The target, a bacterial HTH arsR-type domain-containing protein: MSPRKCVNLESSESTPVPDRSQDDAELARLAWAIAHPARVRILRLLLAQEACVCGDLVSQLDLAQSTVSQHLKILKESGLVVGEIDGVKTCYGVNPAALRRLRVLIAEF

The starting binder, an antibody Fv: VH: EVQLVESGGGLVQPGGSLRLSCAASGFTSDNYYTNWVRQAPGKGLEWVGEILKYDNTYTTHYAESVKGRFTISRDDSKNSLYLQMNSLKTEDTAVYYCARIDFIWSGGRWSTSEYGPWGQGTTVTVSS VL: DIVMTQTPLSLSVTPGQPASISCKSSQSVLYSASINDLNWVLQKPGQSPQRLIYEASKRSSGVPDRFSGSGSGTDFTLKISRVEAEDVGVYYCMQYYLLTTFGQGTKLEIK

Structure prediction before any mutation:
């Protein structure tokens, strides 16, 4: 039983790799946006509700308000999170289209 | 009122090409998936592929049975989606539908769109 | 791919009697706490598909309240409390959680 031989990528035994450069770049961008425990927790907090979440993220994260704002900016710039002003508060929610895209990209491995 | 209208079907020989169109109206979302779905005579519904839009980004995915032969594209100036079908086979004979899911952020909530609407479809017949 | 399995594939019902159709997915289609990315679609004879149920349990506009959807995660059910002649057709479940896949369809007939 010896199925564990390495393959030399320069040999004829190697399998060609499809060009997925656009998908790879998008996956890397979305993955980078969630590559912090605080940002994962923010996404989980937002997904636990059927509606947007206003006002209490700082208390849930044990982080300074300025740090939470930086994480939200990263998530918003990635498209994973949407923010909207509701009166004097900003409310946030996960973008379903973006999260589905991330799931599809991951599932293609 | 939200509408999707398919067109461009016809009779084509194996190995031929055909371009289907899906005209969309009444949609306001920047975040949506549009899908091509087909139904061979006497068979069930089969997904063909999708194009994703969010924040002006477009990406596509295809069923294995059509990958490399079919291409989905979009023309925003005409509110139209296209299915370019190349190297057609007899098993591609079907009624082709487009269908869509919109995600609309309004009033602090996502408005969940239904899959559809469904139009009349456009018929593609591939035979010698 | 997420495989959608419907049972039964064919159903013959006396008018006025209930009907029940099962749909099982090979993996969860639960998007959030209570939202499942699962729809039911009806195709009447000679017609295009039409929307019936979305988010597993919500009726589309114009759908009579004798139709109800239930379930979560991987197990879903469509029920018709009292079948009418106009309900004849093929019922499909479908998911849009990871790409899109359809069940095989369930043909409902009046006996």
């Amino acid at each position: 039983m010896s199925p564990r031989k390495c393959v030399n990528l320069e040999s004829s035994e190697s399998t060609p790799v499809p060009d997925r450069s656009q998908d790879d770049a998008e996956l890397a961008r979305l993955a980078w946006a969630i590559a912090h425990p605080a940002r994962v927790r923010i996404l989980r907090l937002l997904l636990a509700q059927e509606a947007c979440v206003c006002g209490d993220l700082v208390s849930q994260l044990d982080l300074a308000q300025s740090t939470v704002s930086q994480h939200l900016k990263i998530l918003k710039e990635s498209g994973l999170v949407v923010g909207e002003i509701d009166g004097v508060k900003t409310c946030y929610g996960v973008n379903p289209a973006a999260l589905r895209r991330l799931r599809v990209l991951i599932a293609e491995f | 009122e939200v509408q999707l209208v398919e067109s461009g079907g016809g009779l084509v020989q194996p190995g031929g090409s055909l371009r289907l169109s899906c005209a969309a109206s009444g949609f306001t979302s920047d975040n949506y998936y549009t899908n091509w779905v087909r139904q061979a005579p006497g068979k069930g519904l089969e997904w063909v592929g999708e194009i994703l839009k969010y924040d002006n980004t477009y990406t596509t995915h295809y069923a294995e049975s059509v990958k490399g032969r079919f291409t989905i594209s979009r023309d925003d100036s005409k509110n139209s989606l296209y299915l370019q079908m190349n190297s057609l086979k007899t098993e591609d004979t079907a009624v082709y539908y487009c269908a869509r899911i919109d995600f609309i952020w309004s009033g602090g909530r996502w408005s969940t769109s239904e899959y559809g609407p469904w139009g009349q479809g456009t018929t593609v017949t591939v035979s010698s | 791919d997420i495989v959608m399995t419907q049972t039964p594939l064919s159903l013959s019902v006396t008018p006025g009697q209930p009907a029940s159709i099962s749909c099982k997915s090979s993996q969860s289609v639960l998007y959030s706490a209570s939202i499942n990315d699962l729809n039911w679609v009806l195709q009447k004879p000679g017609q295009s598909p039409q929307r019936l149920i979305y988010e597993a349990s919500k009726r589309s506009s114009g759908v009579p309240d004798r139709f109800s959807g239930s379930g979560s995660g991987t197990d879903f059910t469509l029920k018709i409390s009292r079948v009418e002649a106009e309900d004849v057709g093929v019922y499909y479940c479908m998911q849009y959680y990871l790409l899109t896949t359809f069940g095989q369809g369930t043909k409902l007939e009046i006996k």

Every structure and outcome here is computed, and no binding has been measured. Numbering is sequential along each chain, and residues without a heavy-chain or light-chain label belong to the target.

The site centres on a target helix bearing Pro96, Ala97, Arg100, Arg101, Arg103 and Val104, which both antibody chains touch. Beside it, heavy-chain CDR3 lies over the strands carrying Val82 and Val94, while light-chain CDR1 reaches Leu47 and Glu50. Each step edits the best design so far, the incumbent.

Step 1 changes heavy-chain Gly108 to Leu. The glycine backbone, in CDR3, hydrogen-bonds to Cys52 and Glu84. Predicted affinity stands about level with the incumbent's, so glycine stays. The Cys52 bond survives, plausibly because it needs only backbone atoms, while the Glu84 bond goes at little apparent cost.

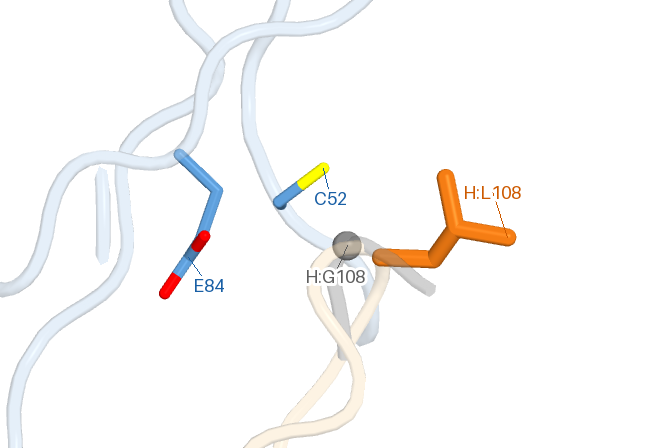
Heavy-chain Gly108 to Leu, with the old residue gray, the new one orange, and target Cys52 and Glu84 blue. These views use one predicted model apiece and draw its polar contacts as dashes; some don't hold up in repeat predictions, and the text doesn't count them.

Step 2 pairs heavy-chain Tyr33 to Lys with heavy-chain Trp110 to Ile. The CDR1 tyrosine touches Arg100 and hydrogen-bonds to the Ala97 backbone. The CDR3 tryptophan covers Val82, Asn95 and Pro96 and bonds to the Val94 backbone. We'd expect weaker binding than the incumbent's, and both edits are dropped. Neither new residue can be placed reliably. Lost aromatic packing is a possible cause, but neither edit can be singled out.

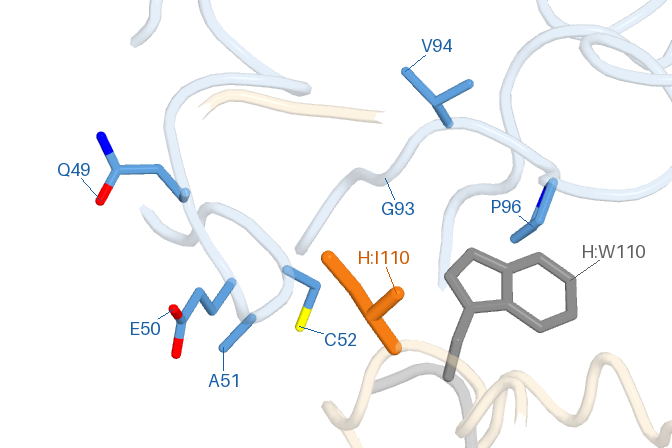
Heavy-chain Trp110 to Ile, with target residues including Gly93, Val94 and Pro96.

Step 3 combines light-chain Tyr31 to Met with light-chain Tyr97 to Glu. The former, in CDR1, rests against Leu47, Pro96 and Leu99; the latter, in CDR3, contacts Arg103. This variant is predicted to bind much like the incumbent and is set aside. Methionine keeps only Pro96, while glutamate adds a salt bridge to Arg103, so a loss and a gain may cancel.

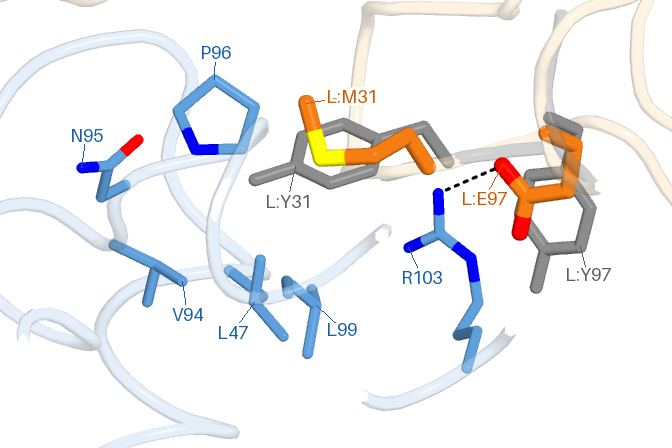
Light-chain Tyr31 to Met and Tyr97 to Glu, near target Leu47, Pro96, Leu99 and Arg103.

Step 4 changes heavy-chain Arg109 to Trp, at a CDR3 position that only grazes Ala51. In the modelled complex, the variant binds about as favorably as the incumbent, which stays. Tryptophan finds no lasting contact, suggesting that its bulk has nothing to settle against.

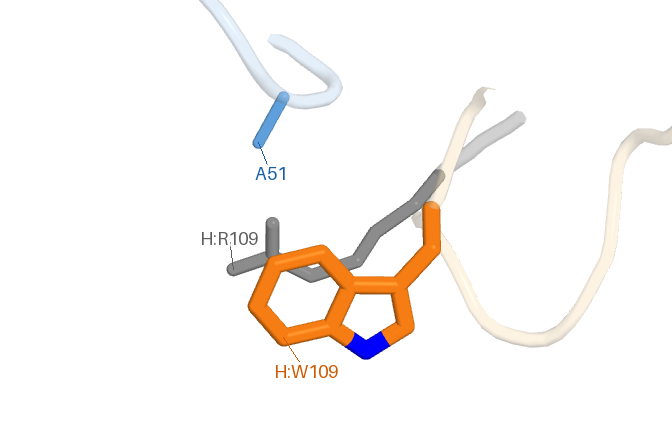
Heavy-chain Arg109 to Trp, with target Ala51.

Step 5 tries heavy-chain Arg109 to Gln, again replacing that glancing contact with Ala51. The binder is expected to bind much as before, so arginine remains. Glutamine merely brushes Glu50, Ala51 and Cys52, and heavy-chain Trp105 slips off Cys52. Neither charge nor size seems to matter much here.

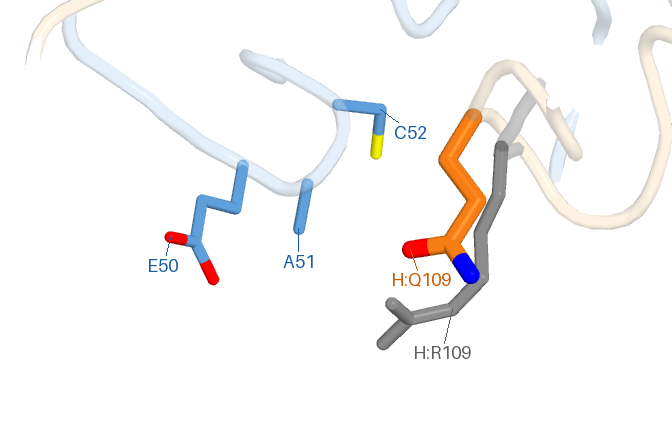
Heavy-chain Arg109 to Gln, with target Glu50, Ala51 and Cys52.

Step 6 changes light-chain Asp37 to Phe, replacing a CDR1 residue that forms a salt bridge with Arg103. Computationally, the variant binds more favorably than the incumbent and takes its place. The ring lies against Pro96. Light-chain Tyr31 and Ala33 gain hydrogen bonds to the backbones of Val94 and Leu47, respectively, although light-chain Ser34 loses its bond to Glu50. Covering the nonpolar proline may be worth more than a salt bridge, whose charges must shed water to pair.

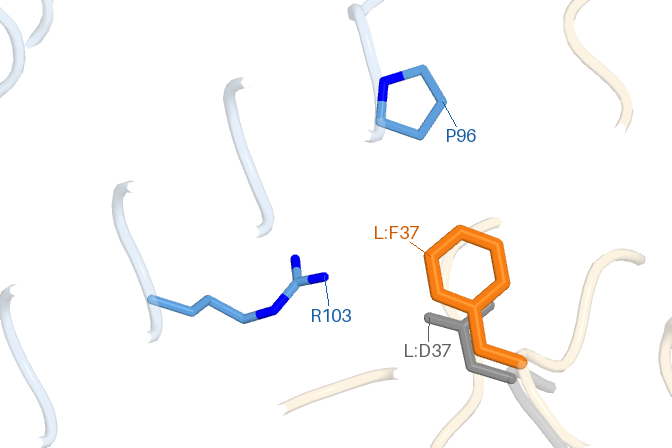
Light-chain Asp37 to Phe, with target Pro96 and Arg103.

Step 7 joins heavy-chain Thr59 to Val with light-chain Ser34 to Ile. The CDR2 threonine hydrogen-bonds to Arg101, while the CDR1 serine now has no stable partner. Predicted affinity falls below the incumbent's, and neither edit is kept. Valine still touches Arg101 but lacks the bonding hydroxyl, and isoleucine puts hydrocarbon against charged Glu50. Either mismatch could be responsible.

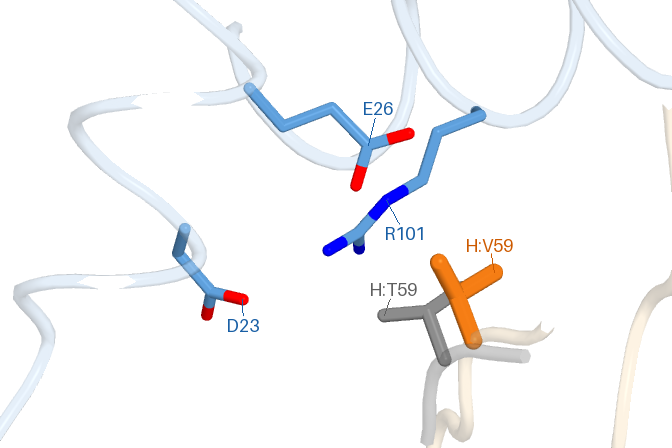
Heavy-chain Thr59 to Val, with target Asp23, Glu26 and Arg101.

Step 8 changes light-chain Leu99 to Tyr. This CDR3 leucine leans on Val104, and its backbone bonds to Arg100. We'd expect binding on par with the incumbent's, so leucine stays. Tyrosine makes the same contacts, and its extra size appears to add nothing.

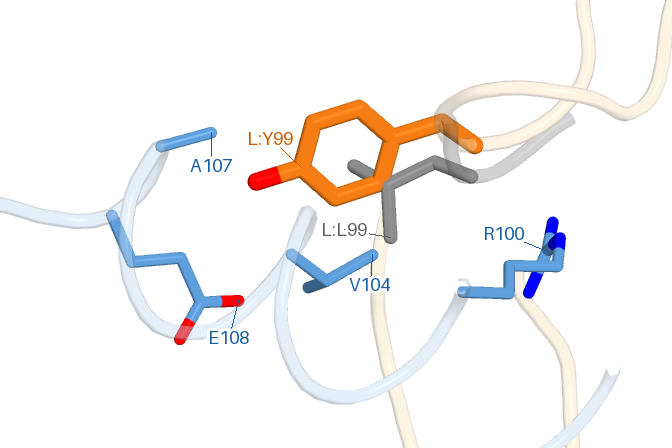
Light-chain Leu99 to Tyr, with target Arg100, Val104, Ala107 and Glu108.

Step 9 changes heavy-chain Asp55 to Ile, where CDR2 skims Gly79. The variant is predicted to bind about as well as the incumbent and is not kept. Isoleucine only skirts Gly79 and Asn95, probably too lightly to matter.

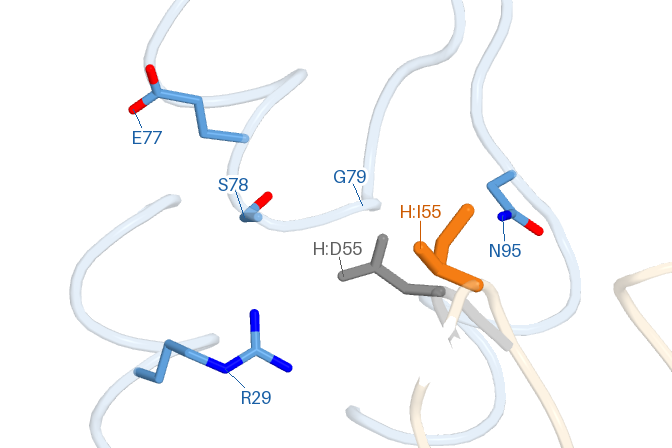
Heavy-chain Asp55 to Ile, with target residues including Arg29, Gly79 and Asn95.

Step 10 pairs heavy-chain Tyr33 to Phe with light-chain Tyr96 to Phe. The first now simply rests on Arg100; the second, in CDR3, bonds to it through the backbone. In the modelled complex, the variant binds more favorably and becomes the incumbent. Both contacts persist, so they do not explain the gain. Each edit removes a hydroxyl, which could help if that group is buried without a partner.

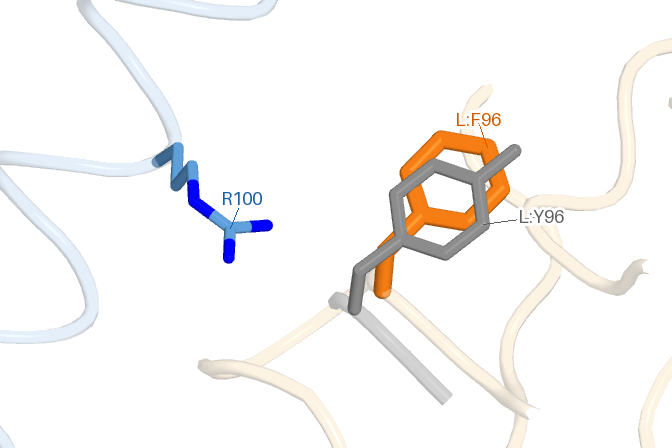
Light-chain Tyr96 to Phe, with target Arg100.

Step 11 combines heavy-chain Phe33 to Leu with light-chain Leu98 to Gly. The ring touches Arg100, and the CDR3 leucine touches Arg103 and Val104. The binder is expected to bind much as before, so the incumbent holds. The new leucine still meets Arg100, while glycine trades side-chain packing for a backbone bond to that arginine, perhaps an even exchange.

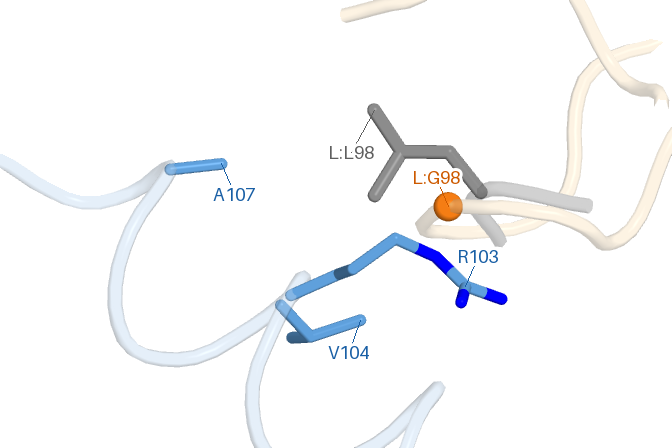
Light-chain Leu98 to Gly, with target Arg103, Val104 and Ala107.

Step 12 returns light-chain Phe96 to Tyr, at a position whose backbone bonds to Arg100. Computationally, the variant binds comparably to the incumbent, and phenylalanine stays. The bond is unchanged. Since this hydroxyl makes little difference, the gain in step 10 probably comes from heavy-chain Tyr33 to Phe.

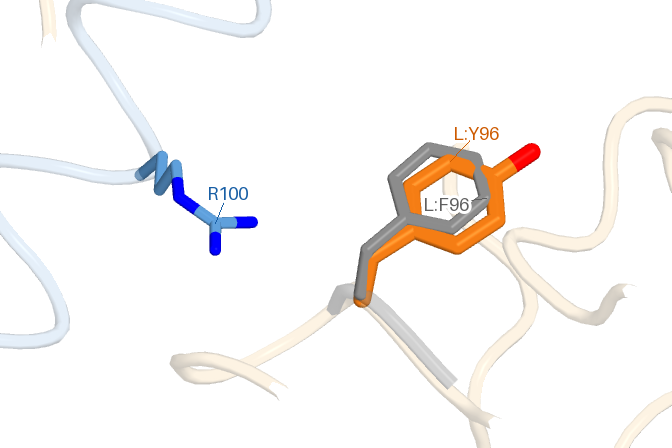
Light-chain Phe96 to Tyr, with target Arg100.

Step 13 pairs heavy-chain Asn31 to Leu with heavy-chain Arg109 to Lys. The CDR1 asparagine hydrogen-bonds to Asn95, and the arginine now forms a salt bridge with Glu50. Predicted affinity stands below the incumbent's, so both edits are discarded. Leucine touches Ala97 instead of Asn95, and lysine hardly reaches Glu50. Earlier tolerance at the arginine points toward the lost Asn95 bond, but those variants had no salt bridge to lose there.

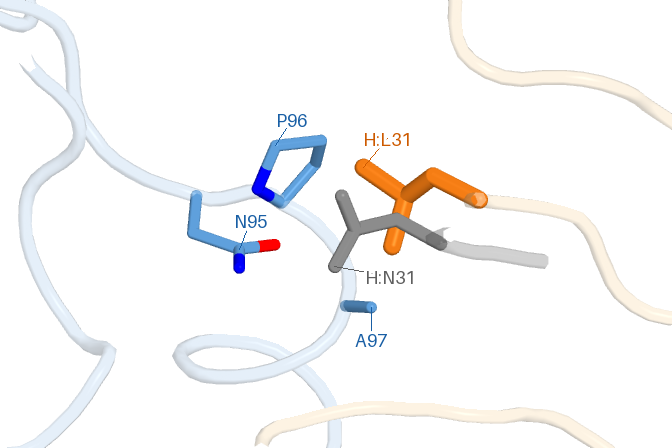
Heavy-chain Asn31 to Leu, with target Asn95, Pro96 and Ala97.

Step 14 changes light-chain Tyr31 to His. The tyrosine touches Leu47, Pro96 and Leu99 and bonds to the Val94 backbone. We'd expect stronger binding, and this variant becomes the incumbent. Histidine keeps only Leu47 and Pro96, so the local contacts do not account for the gain. A smaller ring may fit better alongside light-chain Phe37, which also touches Pro96.

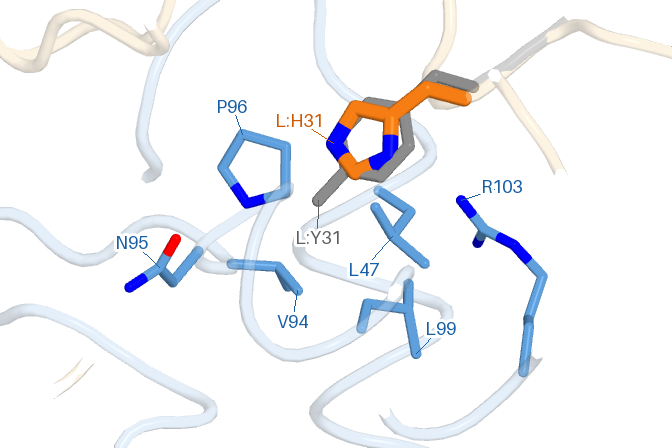
Light-chain Tyr31 to His, with target residues including Leu47, Val94, Pro96 and Leu99.

Step 15 combines heavy-chain Asn31 to Asp with light-chain Leu98 to Arg. The asparagine bonds to Asn95, and the leucine lies along Arg103, Val104 and Ala107. The variant is predicted to be a weaker binder than the incumbent and is dropped. Aspartate loses the hydrogen bond, while arginine keeps the packing but brings positive charge beside Arg103. Either could hurt, though the lost bond echoes step 13.

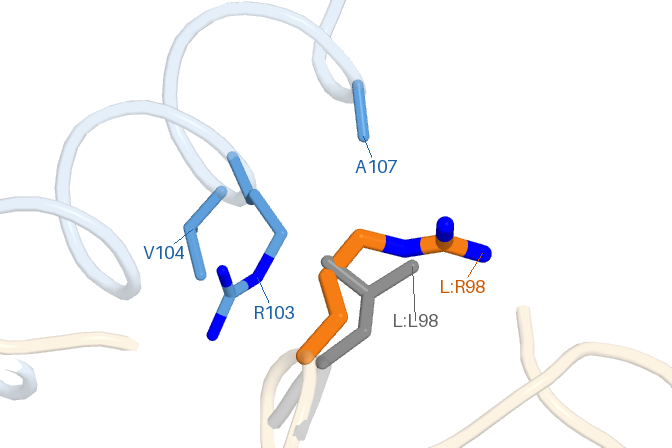
Light-chain Leu98 to Arg, with target Arg103, Val104 and Ala107.

Step 16 joins heavy-chain Tyr54 to Phe with light-chain Leu99 to Val. The CDR2 tyrosine hydrogen-bonds to Glu26 and Arg29 and covers Ala97, Ala98 and Arg101; the leucine contacts Arg100 and Val104. In the modelled complex, the variant binds about as favorably as the incumbent, which stays. Valine preserves the leucine's contacts. Phenylalanine loses the hydroxyl's bonds but reaches Gly79 and Asn95, and new CDR2 hydrogen bonds to Arg101 may compensate.

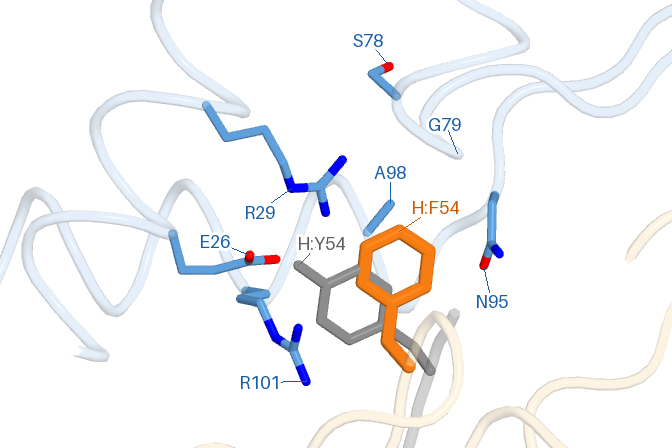
Heavy-chain Tyr54 to Phe, with target residues including Glu26, Arg29, Gly79, Asn95 and Arg101.

The best design overall carries heavy-chain Tyr33 to Phe, light-chain Tyr31 to His, light-chain Asp37 to Phe and light-chain Tyr96 to Phe. It is predicted to bind far better than the start.

Its sequence: VH: EVQLVESGGGLVQPGGSLRLSCAASGFTSDNYFTNWVRQAPGKGLEWVGEILKYDNTYTTHYAESVKGRFTISRDDSKNSLYLQMNSLKTEDTAVYYCARIDFIWSGGRWSTSEYGPWGQGTTVTVSS VL: DIVMTQTPLSLSVTPGQPASISCKSSQSVLHSASINFLNWVLQKPGQSPQRLIYEASKRSSGVPDRFSGSGSGTDFTLKISRVEAEDVGVYYCMQFYLLTTFGQGTKLEIK

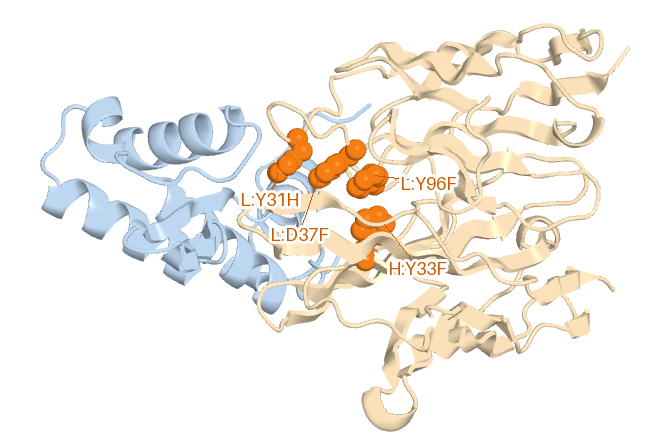
The whole final complex, with the target pale blue, the binder pale orange, and side chains that differ from the start as orange spheres.

Against this target, the predictions favor rings around Pro96: phenylalanine over aspartate at light-chain 37, and histidine over tyrosine at light-chain 31. Heavy-chain Phe103, Trp105 and Trp110 cover that proline and the adjoining strands, though none is tested alone. Against Arg100, they favor a nonpolar side chain at heavy-chain 33, alongside the salt bridge from heavy-chain Glu50. Light-chain CDR3 holds Arg100 and Arg103 largely through its backbone and tolerates several side chains.

On the less certain evidence of paired edits, the predictions also favor keeping heavy-chain Asn31 and Thr59 as hydrogen-bond partners for target Asn95 and Arg101. The same evidence cautions against lysine at heavy-chain 33, shrinking heavy-chain Trp110, placing hydrocarbon against target Glu50, and adding positive charge beside target Arg103.